Substitutions in an antibody Fv directed at an HPr domain-containing protein from Mageeibacillus indolicus

Target sequence: MKIGKILFKSTTDIVNFVHIVNRYPYRIDLVSGNYRVDGKSIMGIFSLPLSTAVQFEIYADDCTDLTQALQPFVVA

Starting Fv: VH: QVQLQESGPGLVAPSQSLSITCTVSGFSLTSSVINWVRQPPGKGLEWLGMIVITGKTYYNSALKSRLSISKDNSKSQVFLKMNSLHTDDTARYYCARIESPKSTYWGQGTTLTVSS VL: DIVLTQSPASLSASVGETVTITCRASGNLEQFVAWYQQKQGKSPQLLVYSSDNLVDGVPSRFSGSGSGTQYSLKINSLQPEDFGSYYCQHFSRDSLTFGGGTKLEIK

Predicted complex (target, then binder):
Amino acid sequence: MKIGKILFKSTTDIVNFVHIVNRYPYRIDLVSGNYRVDGKSIMGIFSLPLSTAVQFEIYADDCTDLTQALQPFVVA
Amino acid sequence: QVQLQESGPGLVAPSQSLSITCTVSGFSLTSSVINWVRQPPGKGLEWLGMIVITGKTYYNSALKSRLSISKDNSKSQVFLKMNSLHTDDTARYYCARIESPKSTYWGQGTTLTVSS
Amino acid sequence: DIVLTQSPASLSASVGETVTITCRASGNLEQFVAWYQQKQGKSPQLLVYSSDNLVDGVPSRFSGSGSGTQYSLKINSLQPEDFGSYYCQHFSRDSLTFGGGTKLEIK
């Protein structure tokens, strides 16, 4: 399982993120506070408190292709 | 084994209020958005509104003044209330989880007839 | 609010024909378009999501396409089980919208 943090700076970021993750077979969850949603669900992501960075969790042994594609959203 | 099931009154008089309960299983309302959709006989699908994971609600602007959606996460239930019913509110009412290909599920719907 | 205009409203076709159903939007949908099939007396079933992604188990004779404000569902070589109603659908942060529907009937 790969974990990291991302920040959505705009609604466009959310749209682009969802398009990216839907091209890959891995299960990905986004976590913000007590809320957990399917990272492939744009309606789920819109439901999160997004003013701060959110955590992603990718349930795969090797997901380097996806984590590289997500770099534009990743924060420290 | 994700399931959504609507339960409602079946028949209601005009000017009265509708209350429909959506009972869900196989997933948590704290991680899912639930939509309400209706379909009048022989007509198309009409979105009514949704309740998102935080409990915030959004409504079809044409119906907003008459609609109320709420939920009880601990009971796995979502509630639709519609006031001031007319005969053209006669429809099949669905609750649905409409998110992604693996997260899109519809109830079978419950029929509401508005008639005196 | 985004308005979806679906055409045609009804369509008669024969088994073996190819048909195209269109969905035009009042604003850019950014490819967040889904297509549903609804058979008489049944709940809607998702066929296509994100404009052109086919749901697992949906026959390959179905395809979605489009960008911006214009999207299409194409059904190649119609089969008897394909007759029914079809809806395009879009969602945004605060709303969800269906097209008016297309009833596809056997000629």

The target site comprised helical residues (Thr11, Val15, His19, Asn22, Arg23, Ile42, Met43, Gly44, Phe46, Ser47), strand residues (Tyr35 to Asp38) and loop residues (Pro25, Lys40, Ser41). Numbering is sequential along each chain, without an antibody scheme. Nothing was measured in a laboratory: every structure and effect was computed. Each round modified the incumbent, the best design so far, and was compared with it.

1. Heavy-chain p.Thr54Val altered a CDR-H2 residue that lay against target Tyr35. Predicted affinity fell, and the starting design remained the incumbent. The variant had no reliable pose, so its contacts could not be interpreted. Valine resembles threonine in shape, which tentatively points to the missing hydroxyl.

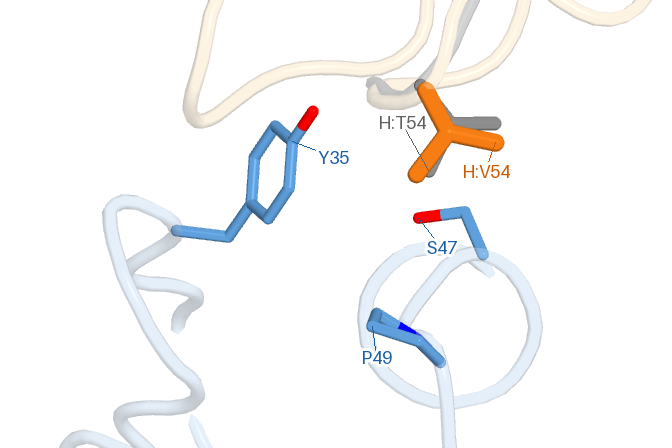
Heavy-chain p.Thr54Val near target Tyr35, Ser47 and Pro49, with the old side chain gray, the new one orange and target residues blue. Throughout, dashed lines are the polar contacts of just the one model drawn; some don't hold up in repeat predictions, and the text doesn't count them.

2. Light-chain p.Phe91Tyr added a hydroxyl to a CDR-L3 ring resting on target Ile42 and Met43. Predicted affinity was essentially unchanged, and the substitution was dropped. Tyrosine kept both partners. Elsewhere, light-chain Arg93 gained hydrogen bonds to the target backbone while some packing was lost, changes that may have offset each other.

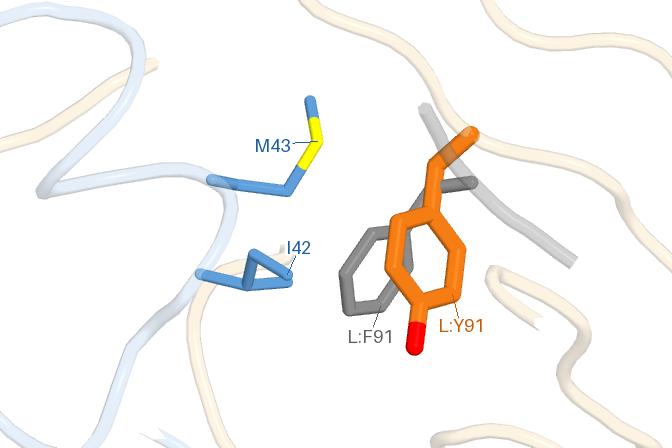
Light-chain p.Phe91Tyr with target Ile42 and Met43.

3. Heavy-chain p.Ile53Val shortened a CDR-H2 side chain that contacted target Tyr35, Val37 and Ser47. This was predicted to strengthen binding greatly, and the variant became the incumbent. Valine lay against Tyr35, Ser47 and Leu48, while heavy-chain Thr54 reached target Pro49 and light-chain Phe91 reached target Phe46. The smaller hydrophobic group probably let the loop settle more closely.

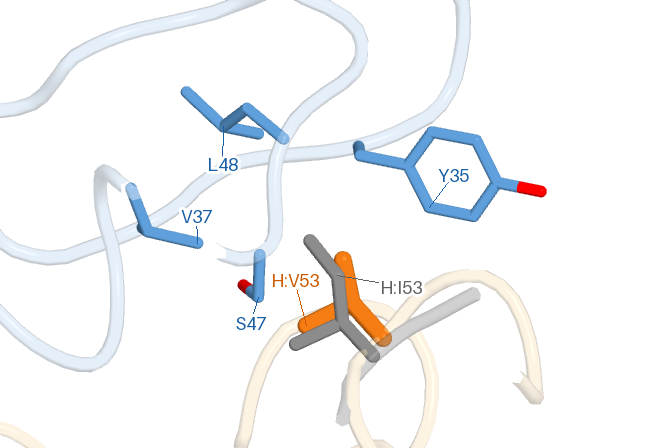
Heavy-chain p.Ile53Val with target Tyr35, Val37, Ser47 and Leu48.

4. Light-chain p.Asn53Leu replaced a CDR-L2 residue that only grazed target Asn22. Predicted affinity rose, and the substitution was kept. Leucine packed against Asn22 and Arg23, and neighboring light-chain Asp52 formed a salt bridge with Arg23. Heavy-chain Ser103 also gained a hydrogen bond to target Asp38. Leucine plausibly covered the nonpolar stem of the arginine, leaving its charged tip available for pairing.

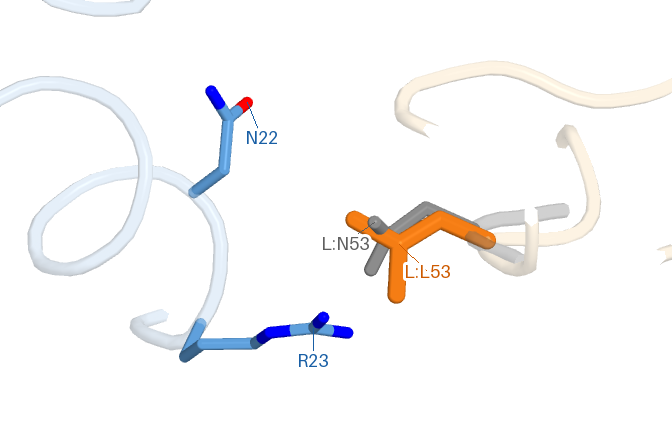
Light-chain p.Asn53Leu with target Asn22 and Arg23.

5. Heavy-chain p.Thr30Asp + light-chain p.Leu53Ser changed a CDR-H1 residue in marginal contact with target Tyr35 and Arg36, along with the leucine on target Asn22 and Arg23. A steep fall in predicted affinity left the incumbent in place. Asp30 stayed marginal, and Ser53 made no stable contact. Losing the leucine's packing was the likelier cause, although the substitutions were not tested separately.

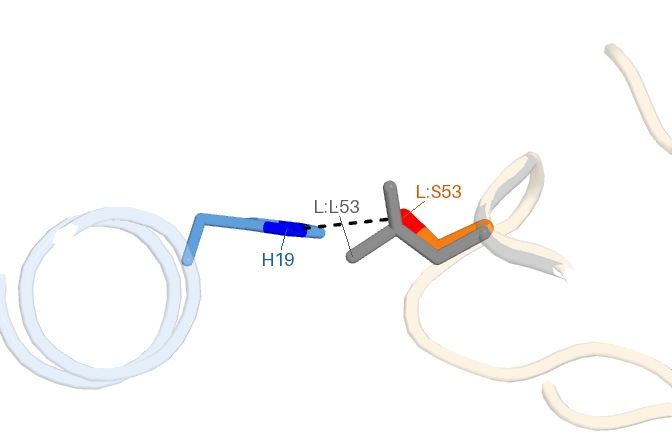
Light-chain p.Leu53Ser and target His19, with the old binder superposed on the new pose.

6. Heavy-chain p.Ser31Pro introduced a rigid residue where CDR-H1 brushed target Arg36 and Val37. The prediction showed no appreciable effect, and serine was retained. Proline touched the same residues just as lightly, suggesting that this peripheral position had little to gain or lose.

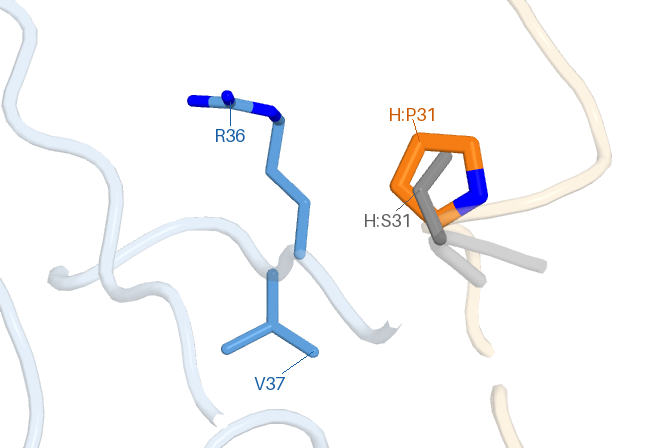
Heavy-chain p.Ser31Pro with target Arg36 and Val37.

7. Heavy-chain p.Thr30Ile + light-chain p.Phe32Leu replaced the threonine bordering target Tyr35 and Arg36 and a CDR-L1 ring that contacted target Val15, Val18, His19 and Ile42. Together they were predicted to strengthen binding, and both were carried forward. Ile30 had no persistent contact, and Leu32 kept only Val15. However, heavy-chain Ser31 gained a hydrogen bond to the backbone of target Arg36, and light-chain Tyr49 packed against target Asn22. Removing the bulky ring may have eased the fit, but neither substitution could be credited alone.

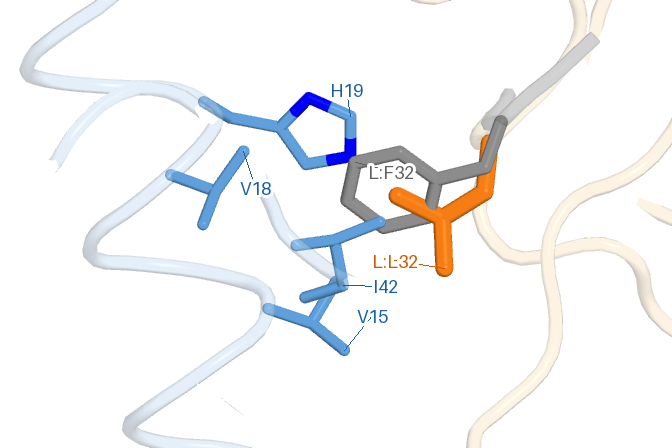
Light-chain p.Phe32Leu with target Val15, Val18, His19 and Ile42.

8. Light-chain p.Leu53Phe enlarged the side chain lying on target Asn22 and Arg23. Binding was predicted to weaken sharply, so leucine stayed. The pose shifted and the ring met target His19 instead, while heavy-chain Ser31 and Ser100 lost their hydrogen bonds to target Arg36 and Asp38. The ring was probably too large for the space that leucine filled.

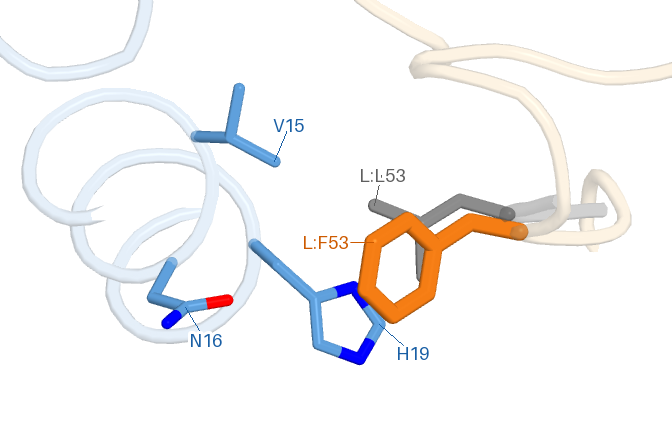
Light-chain p.Leu53Phe with target Val15, Asn16 and His19, the old binder superposed on the new pose.

9. Light-chain p.Phe91Ile exchanged the ring on target Ile42 and Met43 for a branched aliphatic group. Predicted affinity declined, and the incumbent stood. Isoleucine reached both residues, but light-chain Tyr49 lost its hydrogen bond to the backbone of target Lys40. Since tyrosine had been tolerated, this hydrophobic patch appeared to prefer a flat aromatic partner.

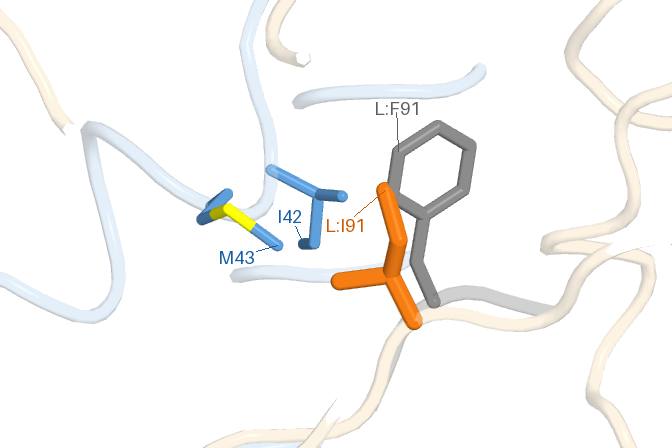
Light-chain p.Phe91Ile with target Ile42 and Met43.

10. Heavy-chain p.Thr54Ser + light-chain p.Ser92Thr altered the residue on target Tyr35 and a CDR-L3 residue skimming target Met43. Predicted affinity held steady, and neither was adopted. Ser54 still lay against Tyr35, and Thr92 only brushed Met43 and Phe46. Set beside the valine of round 1, this was consistent with the hydroxyl at position 54 mattering more than the methyl group.

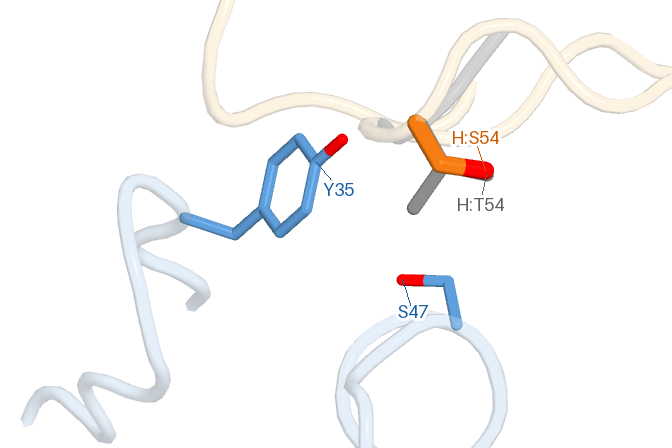
Heavy-chain p.Thr54Ser with target Tyr35 and Ser47.

11. Light-chain p.Ser50Asn lengthened a CDR-L2 residue in slight contact with target His19 and Asn22. The variant was level with the incumbent in predicted affinity and was set aside. Asparagine packed against His19, but the added contact may only have repaid the cost of partly burying a polar amide.

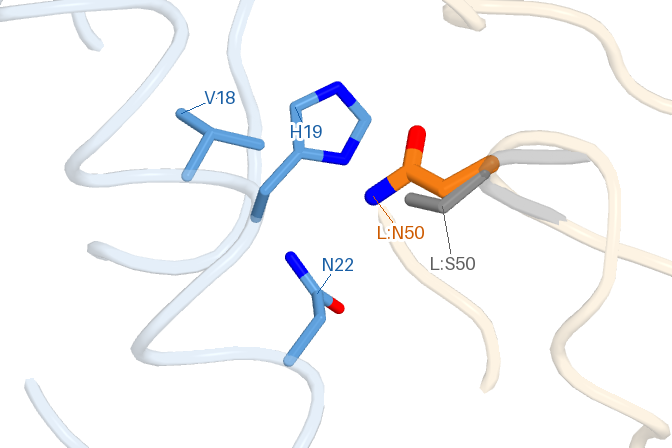
Light-chain p.Ser50Asn with target Val18, His19 and Asn22.

12. Light-chain p.Tyr49Gln + p.Ser92Arg replaced a framework tyrosine, which lay on target Asn22 and hydrogen-bonded to the target Lys40 backbone, and the serine near target Met43. The pair was predicted to weaken binding and was discarded. Gln49 contacted target Ile42 instead, and Arg92 found no steady partner. Heavy-chain hydrogen bonds to target Arg36 and Asp38 also disappeared. Loss of the tyrosine's dual role was a plausible cause, though the arginine may have contributed.

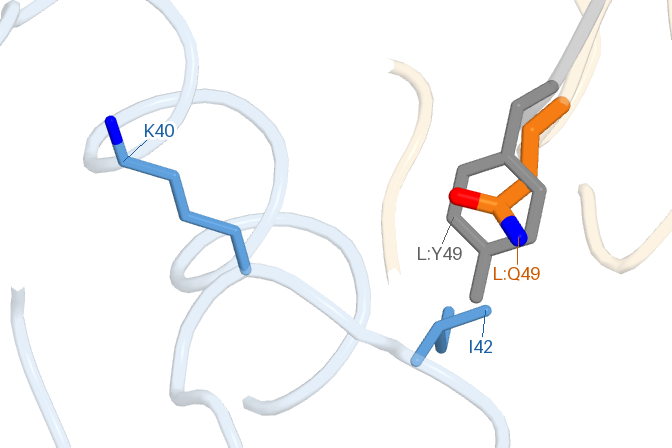
Light-chain p.Tyr49Gln with target Lys40 and Ile42, the old binder superposed on the new pose.

13. Light-chain p.Glu30Val changed a CDR-L1 residue that packed against target Val15 and made a backbone hydrogen bond with target His19. Predicted affinity dropped substantially, and glutamate was retained. Valine preserved the Val15 contact but not the hydrogen bond, although light-chain Ser50 formed one with His19. Branching near the backbone or loss of charge may have disturbed the loop; the contacts alone did not explain so large an effect.

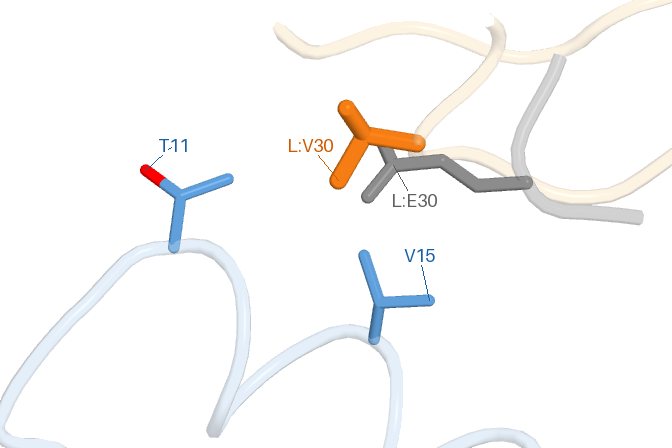
Light-chain p.Glu30Val with target Thr11 and Val15.

14. Heavy-chain p.Glu99Leu made a CDR-H3 residue nonpolar where it had both packed against and hydrogen-bonded to target Ser41. Weaker binding was predicted, and the incumbent was unchanged. Leucine stayed on Ser41 with a backbone hydrogen bond, while heavy-chain Ser31 and Ser103 lost their bonds to target Arg36 and Asp38. Ser41 sits just before a helix, a setting that often favors an acidic partner.

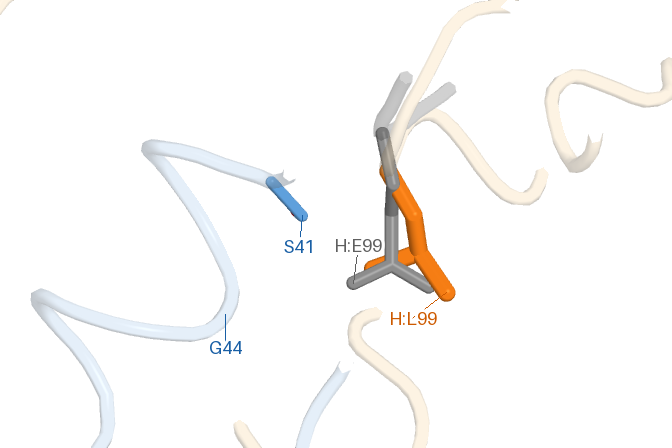
Heavy-chain p.Glu99Leu with target Ser41 and Gly44.

15. Heavy-chain p.Glu99Ser placed a short polar residue at the same contact with target Ser41. Predicted affinity fell, so glutamate remained. Serine formed a hydrogen bond to Ser41 but no longer packed against it. With leucine supplying bulk and serine polarity, and neither sufficing, glutamate's charge or its combination of reach and polarity seemed important.

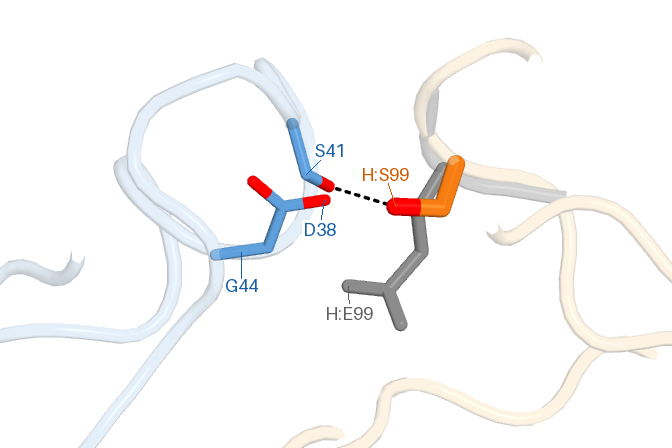
Heavy-chain p.Glu99Ser with target Asp38, Ser41 and Gly44.

16. Heavy-chain p.Arg97Lys + light-chain p.Arg93Asn replaced a CDR-H3 arginine at the fringe of target Asp38 and a CDR-L3 arginine lying on target Phe46. The combination lowered predicted affinity and was not kept. Lys97 had no stable contact, Asn93 still met Phe46, and heavy-chain Ser103 lost its hydrogen bond to Asp38. Either poorer support for CDR-H3 or reduced coverage of the Phe46 ring could have been responsible.

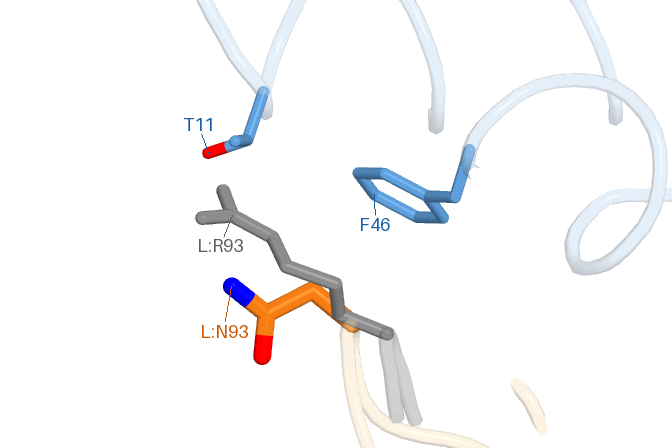
Light-chain p.Arg93Asn with target Thr11 and Phe46.

17. Heavy-chain p.Ser31Ile replaced the serine that now hydrogen-bonded to the backbone of target Arg36. No clear change in affinity was predicted, and the incumbent was retained. Isoleucine packed against Arg36, apparently trading the hydrogen bond for nonpolar contact of similar value.

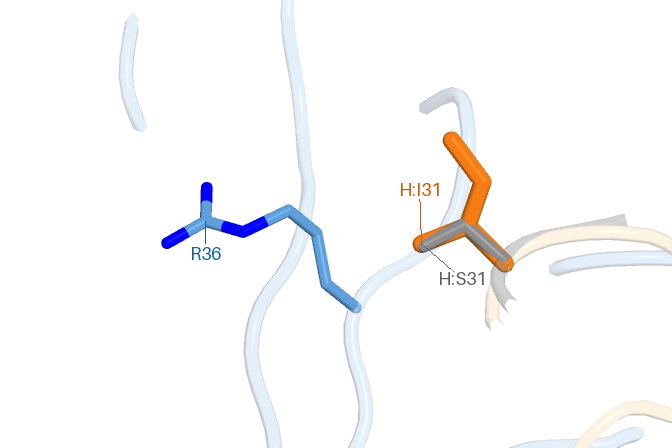
Heavy-chain p.Ser31Ile with target Arg36.

The best design was the incumbent from round 7, carrying heavy-chain p.Thr30Ile + p.Ile53Val and light-chain p.Phe32Leu + p.Asn53Leu. Its interface was modelled with confidence, and its predicted affinity was far above that of the starting design.

Final Fv: VH: QVQLQESGPGLVAPSQSLSITCTVSGFSLISSVINWVRQPPGKGLEWLGMIVVTGKTYYNSALKSRLSISKDNSKSQVFLKMNSLHTDDTARYYCARIESPKSTYWGQGTTLTVSS VL: DIVLTQSPASLSASVGETVTITCRASGNLEQLVAWYQQKQGKSPQLLVYSSDLLVDGVPSRFSGSGSGTQYSLKINSLQPEDFGSYYCQHFSRDSLTFGGGTKLEIK

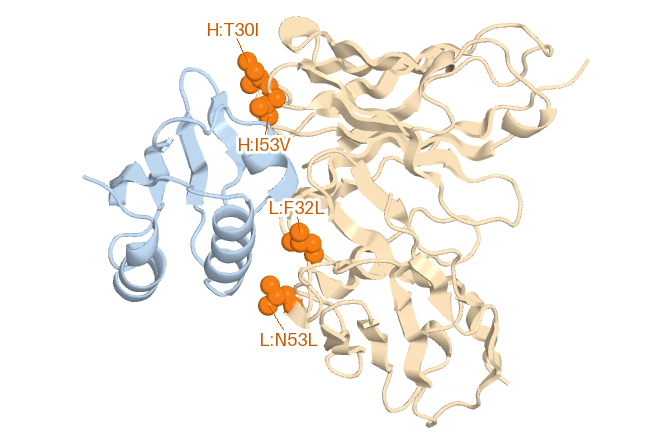
The final complex, with the target pale blue, the binder pale orange and side chains differing from the start as orange spheres.

Overall, the predictions favored hydrophobic side chains of closely matched size: valine at heavy-chain 53 against target Tyr35 and Val37, leucine at light-chain 53 against target Asn22 and Arg23, and an aromatic ring at light-chain 91 over target Ile42 and Met43. Heavy-chain Val33 and Met50 completed the packing around Met43.

Among polar contacts, they favored glutamate at heavy-chain 99 for target Ser41 and at light-chain 30 beside target Val15 and His19, and a small hydroxyl-bearing residue at heavy-chain 54. The best model also paired heavy-chain Ser100 and Ser103 with target Asp38, and light-chain Asp52 with target Arg23. Support for light-chain Leu32, Tyr49 and Arg93 and heavy-chain Ile30 and Arg97 came only from paired substitutions. Heavy-chain 31 and light-chain 50 tolerated the changes tried.

The predictions argued against a ring at light-chain 53 and probably a serine there, isoleucine at light-chain 91, valine at heavy-chain 54, and replacing either glutamate with the neutral residues tested.